The target is an XkdX family protein.

Target sequence: MDWFKCINNCFKWGCYTPDDVRKFVGYEKITAEQFKEITGEDFATPSEGTSGTTDGSIGSEQVN

Starting minibinder sequence: SYYELMRLLSQLPDEVRELVVNFIELVKALKKEEGEEVTDEMIRAQVNRASRRIREVLKEQGKSPALARRIKRELLEVAINAN

Predicted starting complex, target first:
Amino acid sequence: MDWFKCINNCFKWGCYTPDDVRKFVGYEKITAEQFKEITGEDFATPSEGTSGTTDGSIGSEQVN
Amino acid sequence: SYYELMRLLSQLPDEVRELVVNFIELVKALKKEEGEEVTDEMIRAQVNRASRRIREVLKEQGKSPALARRIKRELLEVAINAN
């Protein structure tokens, strides 16, 4: 299975959040570098204090 | 059932069906490799988000909300029981 491609598809489609993608790094299916490639966020920050971190304005940074 | 889900998805663009299949294959592969770490709560949240995208497509096509609810129910059943 191409984990990176499949996870990226689900993230771009919108069924995965960054927290979902983070789980795949913990499962060792993708790397922290690949996490950043998919989500645009650094892996080093736990989602604990930021659960549901979407403010509604955040999506503008991803596209260009 | 998977067959019922695919039959319902035939009313949507192929790209949506492919994304649903992609999601189900991820669930199956992860359950096989990680087992109990794949929780029903996690899957339900992911299905809810996927279902919102599907509902948006159906609305643009003028399809009824009932079809969207039926697809959500079938997708959840398939994803939770995937193996």

All structures and outcomes described here are computed predictions, and none has been measured experimentally.

## Design 1: L19P and A29G

Together, L19P and A29G were predicted to weaken binding relative to the starting sequence. In the binder's second helix, Pro19 still touched target Trp13 but lost Asn9, and Gly29 only grazed target Met1 and Trp3, where alanine had rested. Proline and glycine both tend to destabilize helices, which may have compounded the lost packing.

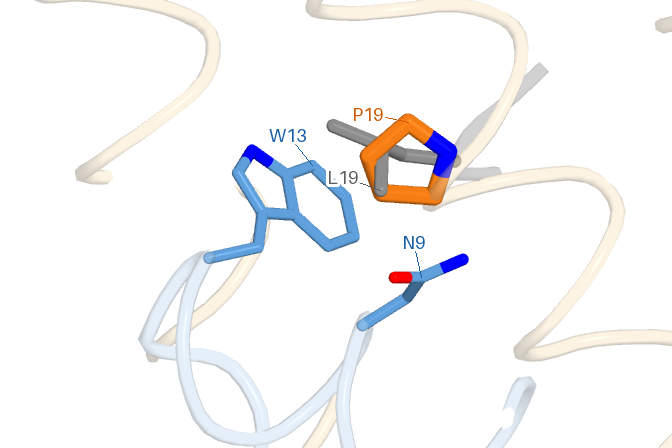
L19P beside target Asn9 and Trp13, with the old side chain gray, the new one orange and target residues blue. Here and below, any dashes link polar atoms that lie close in one sampled model; the discussion ignores those that don't recur across predictions.

## Design 2: N22Y and E34P

The design carrying N22Y and E34P was expected to be a weaker binder. Binder Asn22 had hydrogen-bonded to target Asn9 and the Cys6 backbone; tyrosine lay against both residues without either bond. In the binder's loop, Pro34 gave up glutamate's contact with target Tyr27 and its salt bridge to Lys29. Either loss could account for the result.

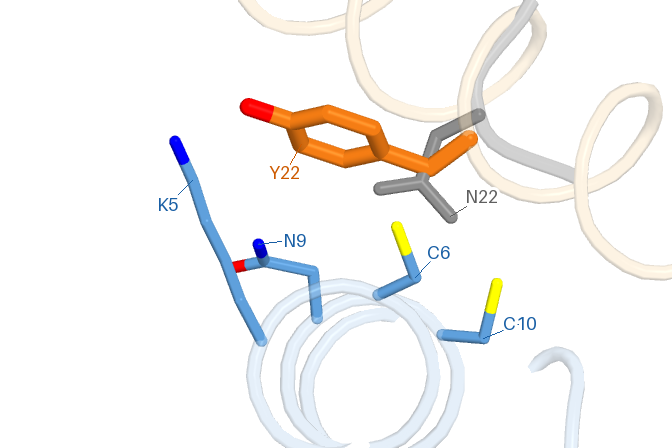
N22Y with target Lys5, Cys6, Asn9 and Cys10.

## Design 3: N22S and R49N

Pairing N22S with R49N was predicted to destabilize the complex. Binder Ser22 made no lasting contact with the target. On the binder's third helix, Asn49 kept arginine's hydrogen bond to the backbone of target Cys15, but lost the Thr17 contact and the salt bridge to Asp20. A short, neutral amide offers neither arginine's reach nor its charge.

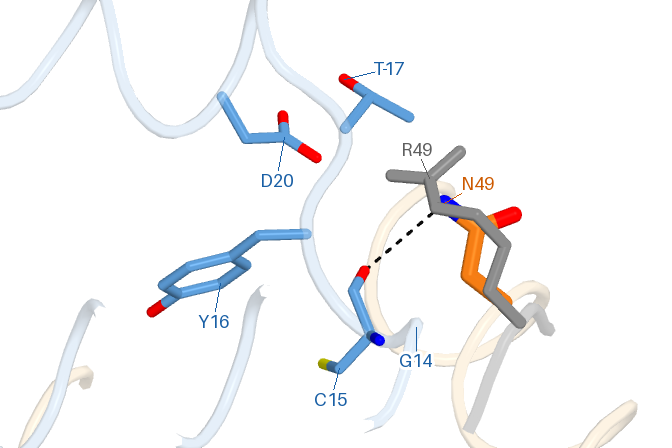
R49N with target Cys15, Thr17 and Asp20.

## Design 4: N22R and L26Y

N22R and L26Y were expected to reduce affinity sharply. The binder could not be placed reliably, so there were no new contacts to interpret. Its Leu26 had sat among target Met1, Trp3, Cys6, Ile7, Cys10 and Tyr16. Tyrosine may have been too large for this hydrophobic pocket, although replacing the binder's hydrogen-bonding Asn22 could also have contributed.

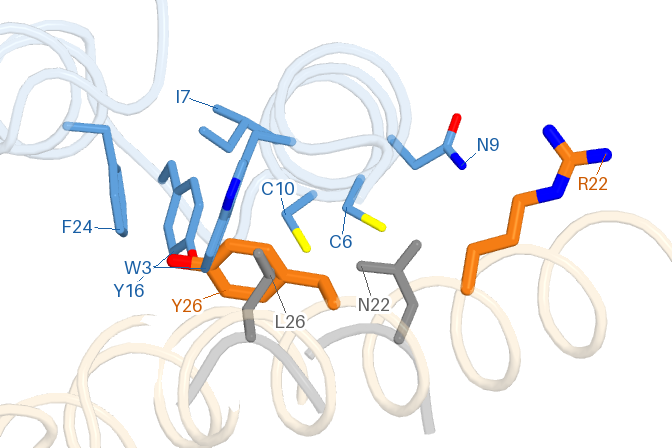
L26Y and N22R with target Trp3, Cys6, Asn9 and Tyr16.

## Design 5: L19V and A50L

L19V and A50L were predicted to strengthen binding, and this design became the parent sequence. Binder Val19 kept target Asn9 and Trp13 and added Cys10, while Leu50 met target Cys15 where alanine had touched Trp13. That tryptophan now lay against binder Glu15 and Val16 instead of Val20 and Ile54. Binder Leu26 also gained target Phe24, though Asn22 lost its bond to target Cys6. A smaller side chain on one helix and a larger one on the other may have improved the fit jointly.

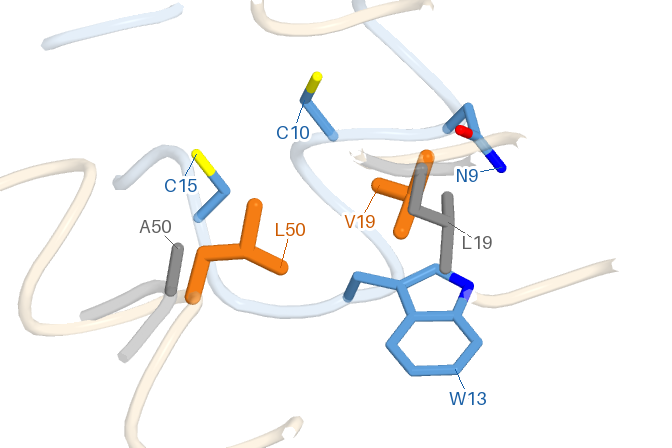
L19V and A50L with target Asn9, Cys10, Trp13 and Cys15.

## Design 6: E34F and L58V

Adding E34F and L58V was expected to enhance affinity, and both were carried forward. In the parent sequence, Glu34 touched target Tyr27 but no longer paired with Lys29. Phenylalanine kept the Tyr27 contact, plausibly giving that ring a better partner. Binder position 58, in the third helix, stayed clear of the target before and after, but an indirect contribution could not be excluded.

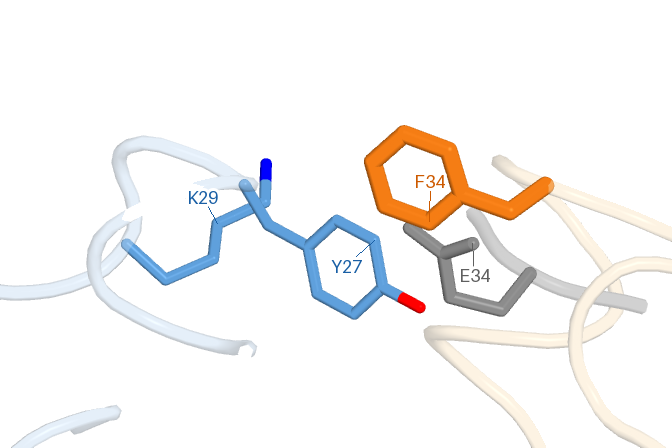
E34F with target Tyr27 and Lys29.

## Design 7: E33W and F34S

With E33W and F34S, binding was predicted to weaken. Binder Trp33 reached target Tyr27 at the cost of glutamate's salt bridge to Lys29, and binder Ser34 fell out of contact. An aromatic ring at the end of the second helix apparently could not replace both the charge pair and the ring in the loop.

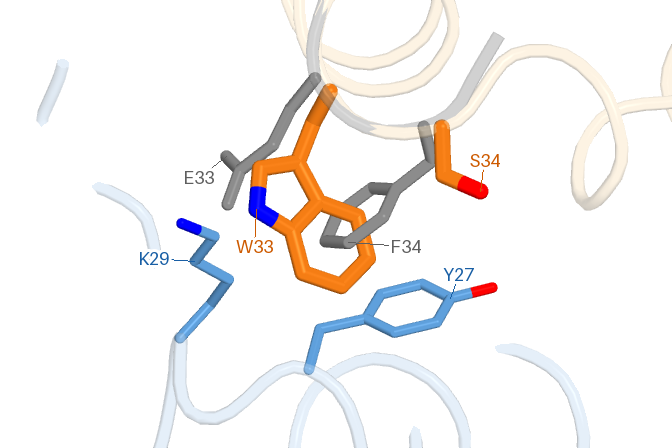
E33W and F34S with target Tyr27 and Lys29.

## Design 8: E37M and R49L

E37M with R49L was predicted to destabilize the complex severely. Binder loop position 37 only brushed target Tyr27 with either side chain. Leu49, however, lost arginine's bonds to target Asp20 and the Cys15 backbone, and binder Gln46 also let go of Asp20. The likelier cause was therefore the loss of this polar network, which leucine cannot support.

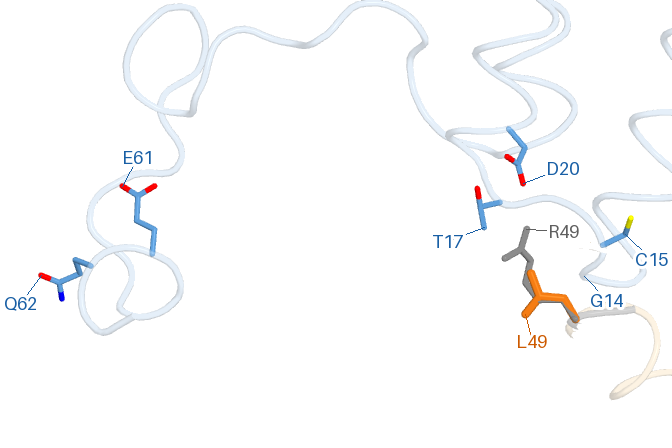
R49L with target Gly14, Cys15, Thr17 and Asp20.

## Design 9: E15W and L30M

The combination of E15W and L30M was expected to give a much weaker binder. Binder Trp15 lost glutamate's contact with target Trp13, and Met30 exchanged target Tyr27 for Trp3 while keeping Phe24. Binder Val16 and Val19 also shed contacts. Despite some gains farther along, the pattern suggested a less favorable seating of the second helix.

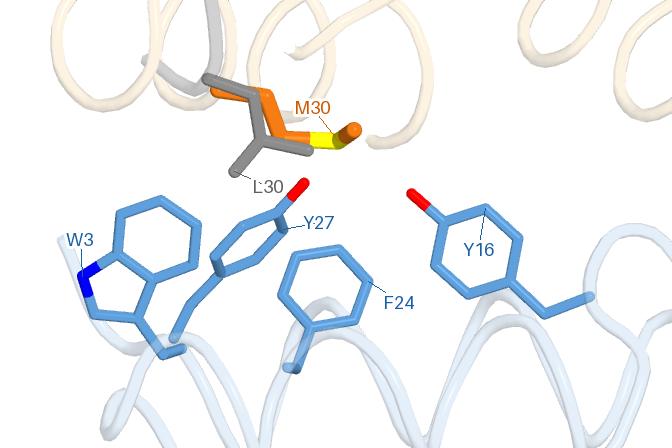
L30M with target Trp3, Tyr16, Phe24 and Tyr27.

## Design 10: F34H and G35P

F34H and G35P were predicted to stabilize the complex, and both entered the parent sequence. Binder His34 kept a ring against target Tyr27, and binder Glu37 regained its contact there, while contacts with target Met1 and Lys23 were lost. Pro35 did not engage the target but may have stiffened the binder's loop. The contacts alone did not clearly explain the gain.

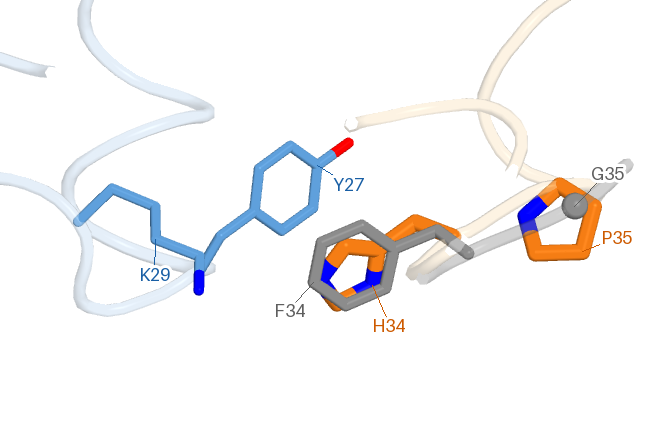
F34H and G35P with target Tyr27 and Lys29.

## Design 11: L26A and L50S

L26A and L50S were expected to reduce affinity greatly. Binder Leu26 had contacted target Trp3, Cys6, Ile7, Tyr16 and Phe24, whereas alanine reached only Trp3. Binder Ser50 kept target Cys15 but lost Trp13. Both substitutions removed hydrophobic surface, probably leaving the center of the interface underfilled.

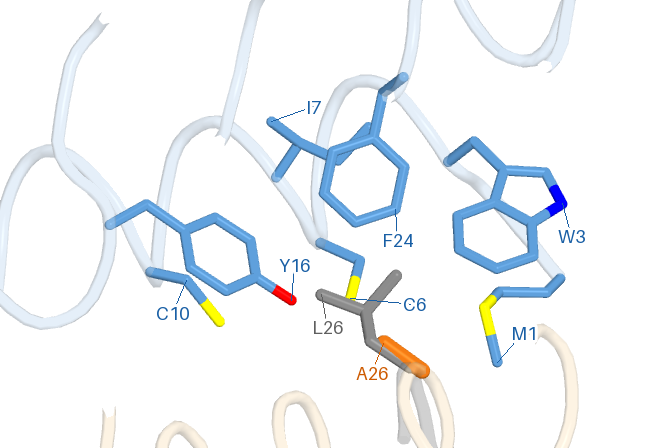
L26A with target Trp3, Cys6, Ile7, Tyr16 and Phe24.

## Design 12: F23Y and Q46N

F23Y and Q46N left predicted binding essentially unchanged, and neither was kept. Binder Tyr23 lay against target Cys10, Cys15 and Tyr16, just as phenylalanine had. Binder Asn46 retained the contact with target Tyr16 and the hydrogen bond to Asp20, trading its packing against Asp20 for a bond to the Cys15 backbone. These conservative substitutions seemed to preserve the chemistry that mattered.

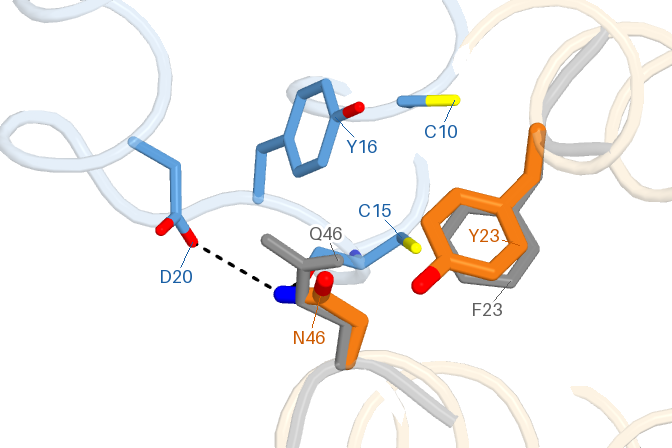
F23Y and Q46N with target Cys10, Cys15, Tyr16 and Asp20.

## Design 13: E18S and L26W

E18S together with L26W was predicted to weaken binding drastically, and no trustworthy arrangement of the complex emerged. Binder Glu18 had only skimmed target Asn9, while Leu26 had occupied the hydrophobic pocket. Crowding by the bulky indole was thus the more plausible explanation, consistent with the earlier tyrosine at this position.

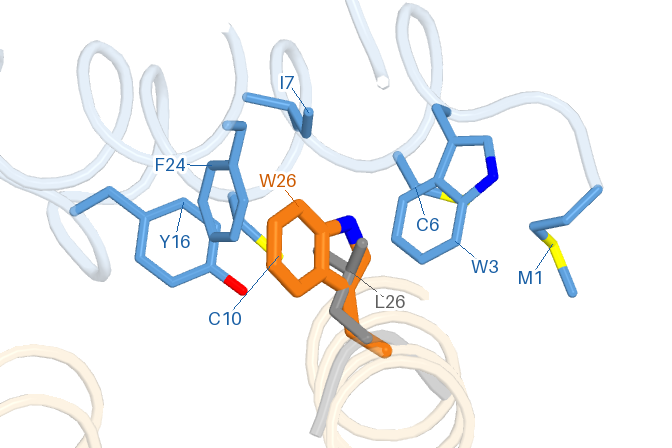
L26W with target Trp3, Cys6, Ile7, Tyr16 and Phe24.

## Design 14: L26M and R49H

A far weaker binder was expected from L26M and R49H. Binder Met26 still occupied the pocket, adding target Met1 and Cys10 while losing Phe24. His49, in contrast, made only glancing contacts, without arginine's bonds to target Cys15 and Asp20. That was the more visible damage, although methionine's flexibility may have carried its own cost.

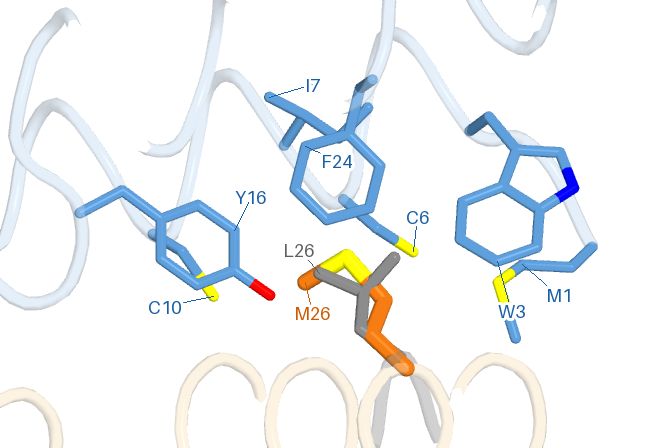
L26M with target Met1, Trp3, Cys10 and Phe24.

## Design 15: E33D and L50W

E33D and L50W were predicted to destabilize the complex markedly. Binder Asp33 preserved the salt bridge to target Lys29. Trp50 still touched target Cys15, but both it and binder Val57 lost target Trp13. The large ring may have disturbed the packing around that tryptophan, though these modest contact changes did not fully explain so large an effect.

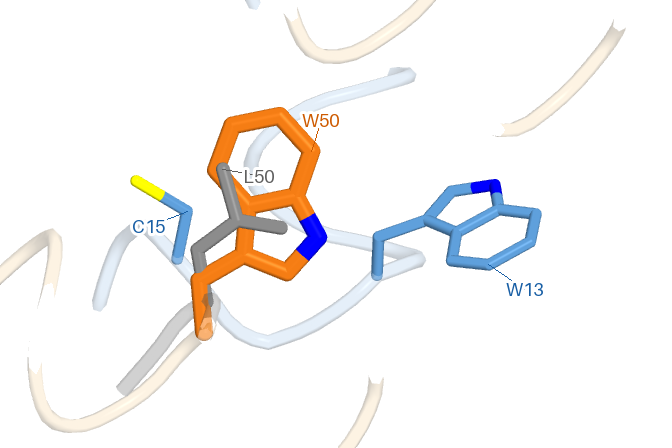
L50W with target Trp13 and Cys15.

## Design 16: E18N and R49T

Introducing E18N and R49T was expected to reduce affinity. Binder position 18 remained at the fringe, near target Asn9. Thr49 settled against target Gly14, giving up arginine's interactions with Cys15, Thr17 and Asp20, and binder Gln46 lost its hydrogen bond to Asp20. Threonine was presumably too short to span this site, and it had no charge to offer the carboxylate.

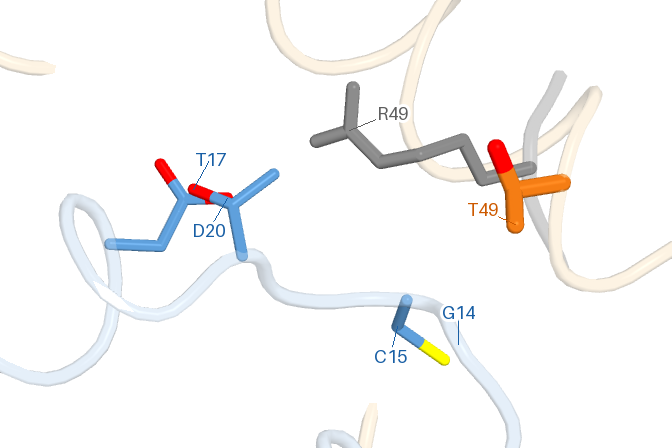
R49T with target Gly14, Cys15, Thr17 and Asp20.

## Design 17: E15Q and L50D

With E15Q and L50D, binding was predicted to weaken greatly. Binder Gln15 stayed against target Trp13, and Asp50 replaced leucine's packing there with a hydrogen bond. Meanwhile, binder Val19 and Phe23 both lost target Cys10. The new bond probably could not repay the cost of placing a carboxylate in largely nonpolar surroundings.

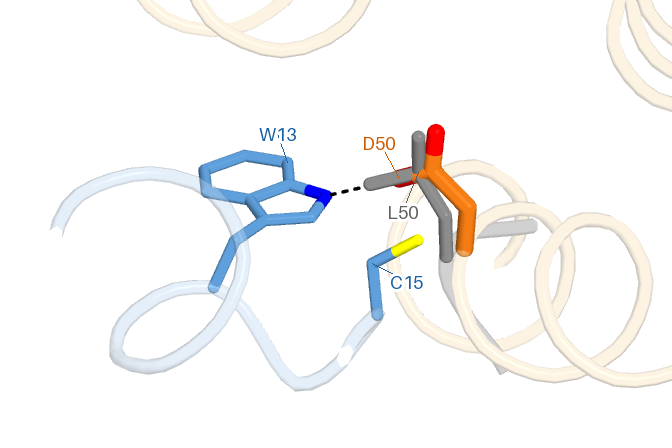
L50D with target Trp13 and Cys15.

## Design 18: E15M and L26W

The design with E15M and L26W was expected to be a much weaker binder, and its position on the target could not be established. Binder Glu15 had rested against target Trp13, so replacing it may have mattered. Still, L26W had now given the same outcome with different partners, which pointed to a size limit in the pocket.

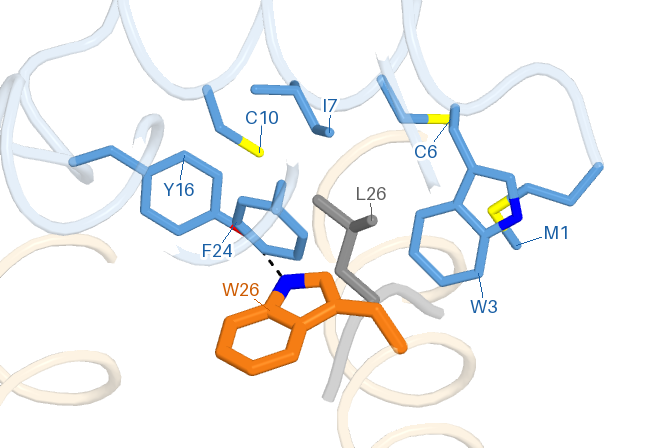
L26W with target Trp3, Cys6, Ile7, Tyr16 and Phe24.

## Design 19: E15F and F23Y

E15F and F23Y were predicted to weaken binding. Both binder positions kept their partners, Phe15 against target Trp13 and Tyr23 against target Cys10, Cys15 and Tyr16. However, binder Val16 lost target Trp13, and Val19 lost target Asn9 and Cys10. The same losses had accompanied E15W, and F23Y had been tolerated alongside Q46N, so the aromatic residue at position 15 was the likelier cause.

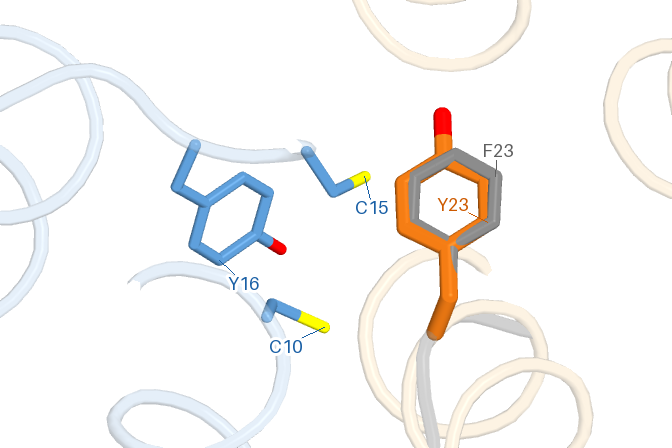
F23Y with target Cys10, Cys15 and Tyr16.

## The final design and the target's preferences

Design 10 was the best overall and was expected to be a far stronger binder than the starting sequence, from which it differed by L19V, E34H, G35P, A50L and L58V.

Final sequence: SYYELMRLLSQLPDEVREVVVNFIELVKALKKEHPEEVTDEMIRAQVNRLSRRIREVVKEQGKSPALARRIKRELLEVAINAN

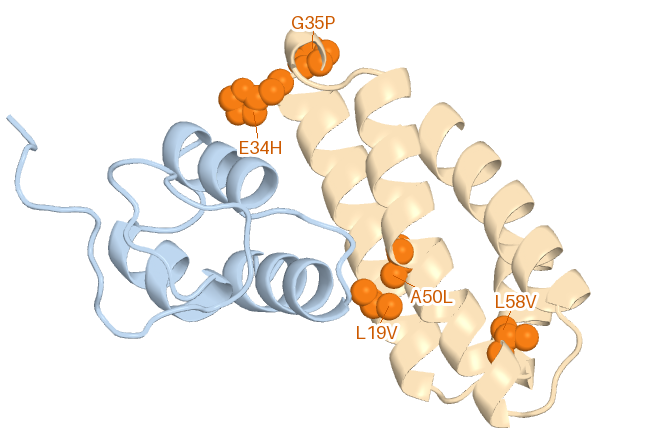
The final complex, with the target pale blue, the binder pale orange and side chains that differ from the start as orange spheres.

Because the substitutions came in pairs, preferences at single positions remain inferences. The predictions favor a hydrophobic face on the binder's second helix, centered on Leu26 in the pocket formed by target Trp3, Cys6, Ile7, Tyr16 and Phe24. Binder Val19, an aromatic ring at position 23 and Leu30 extend that face, with Asn22 bonding to target Asn9 beside it.

On the binder's third helix, they favor Arg49 bridging target Asp20 and the Cys15 backbone, an amide at position 46 to share Asp20, and a medium-sized hydrophobic residue, leucine, at position 50 against target Trp13 and Cys15. At the edge, they favor an acidic residue at binder position 33 for target Lys29 and a ring at position 34 for target Tyr27, best as histidine followed by proline.

The predictions argue against replacing binder Arg49, shrinking Leu26 or making it aromatic, and exchanging Leu50 for a small polar, charged or very bulky residue. They also disfavor aromatic residues at position 15 and helix breakers within the second helix.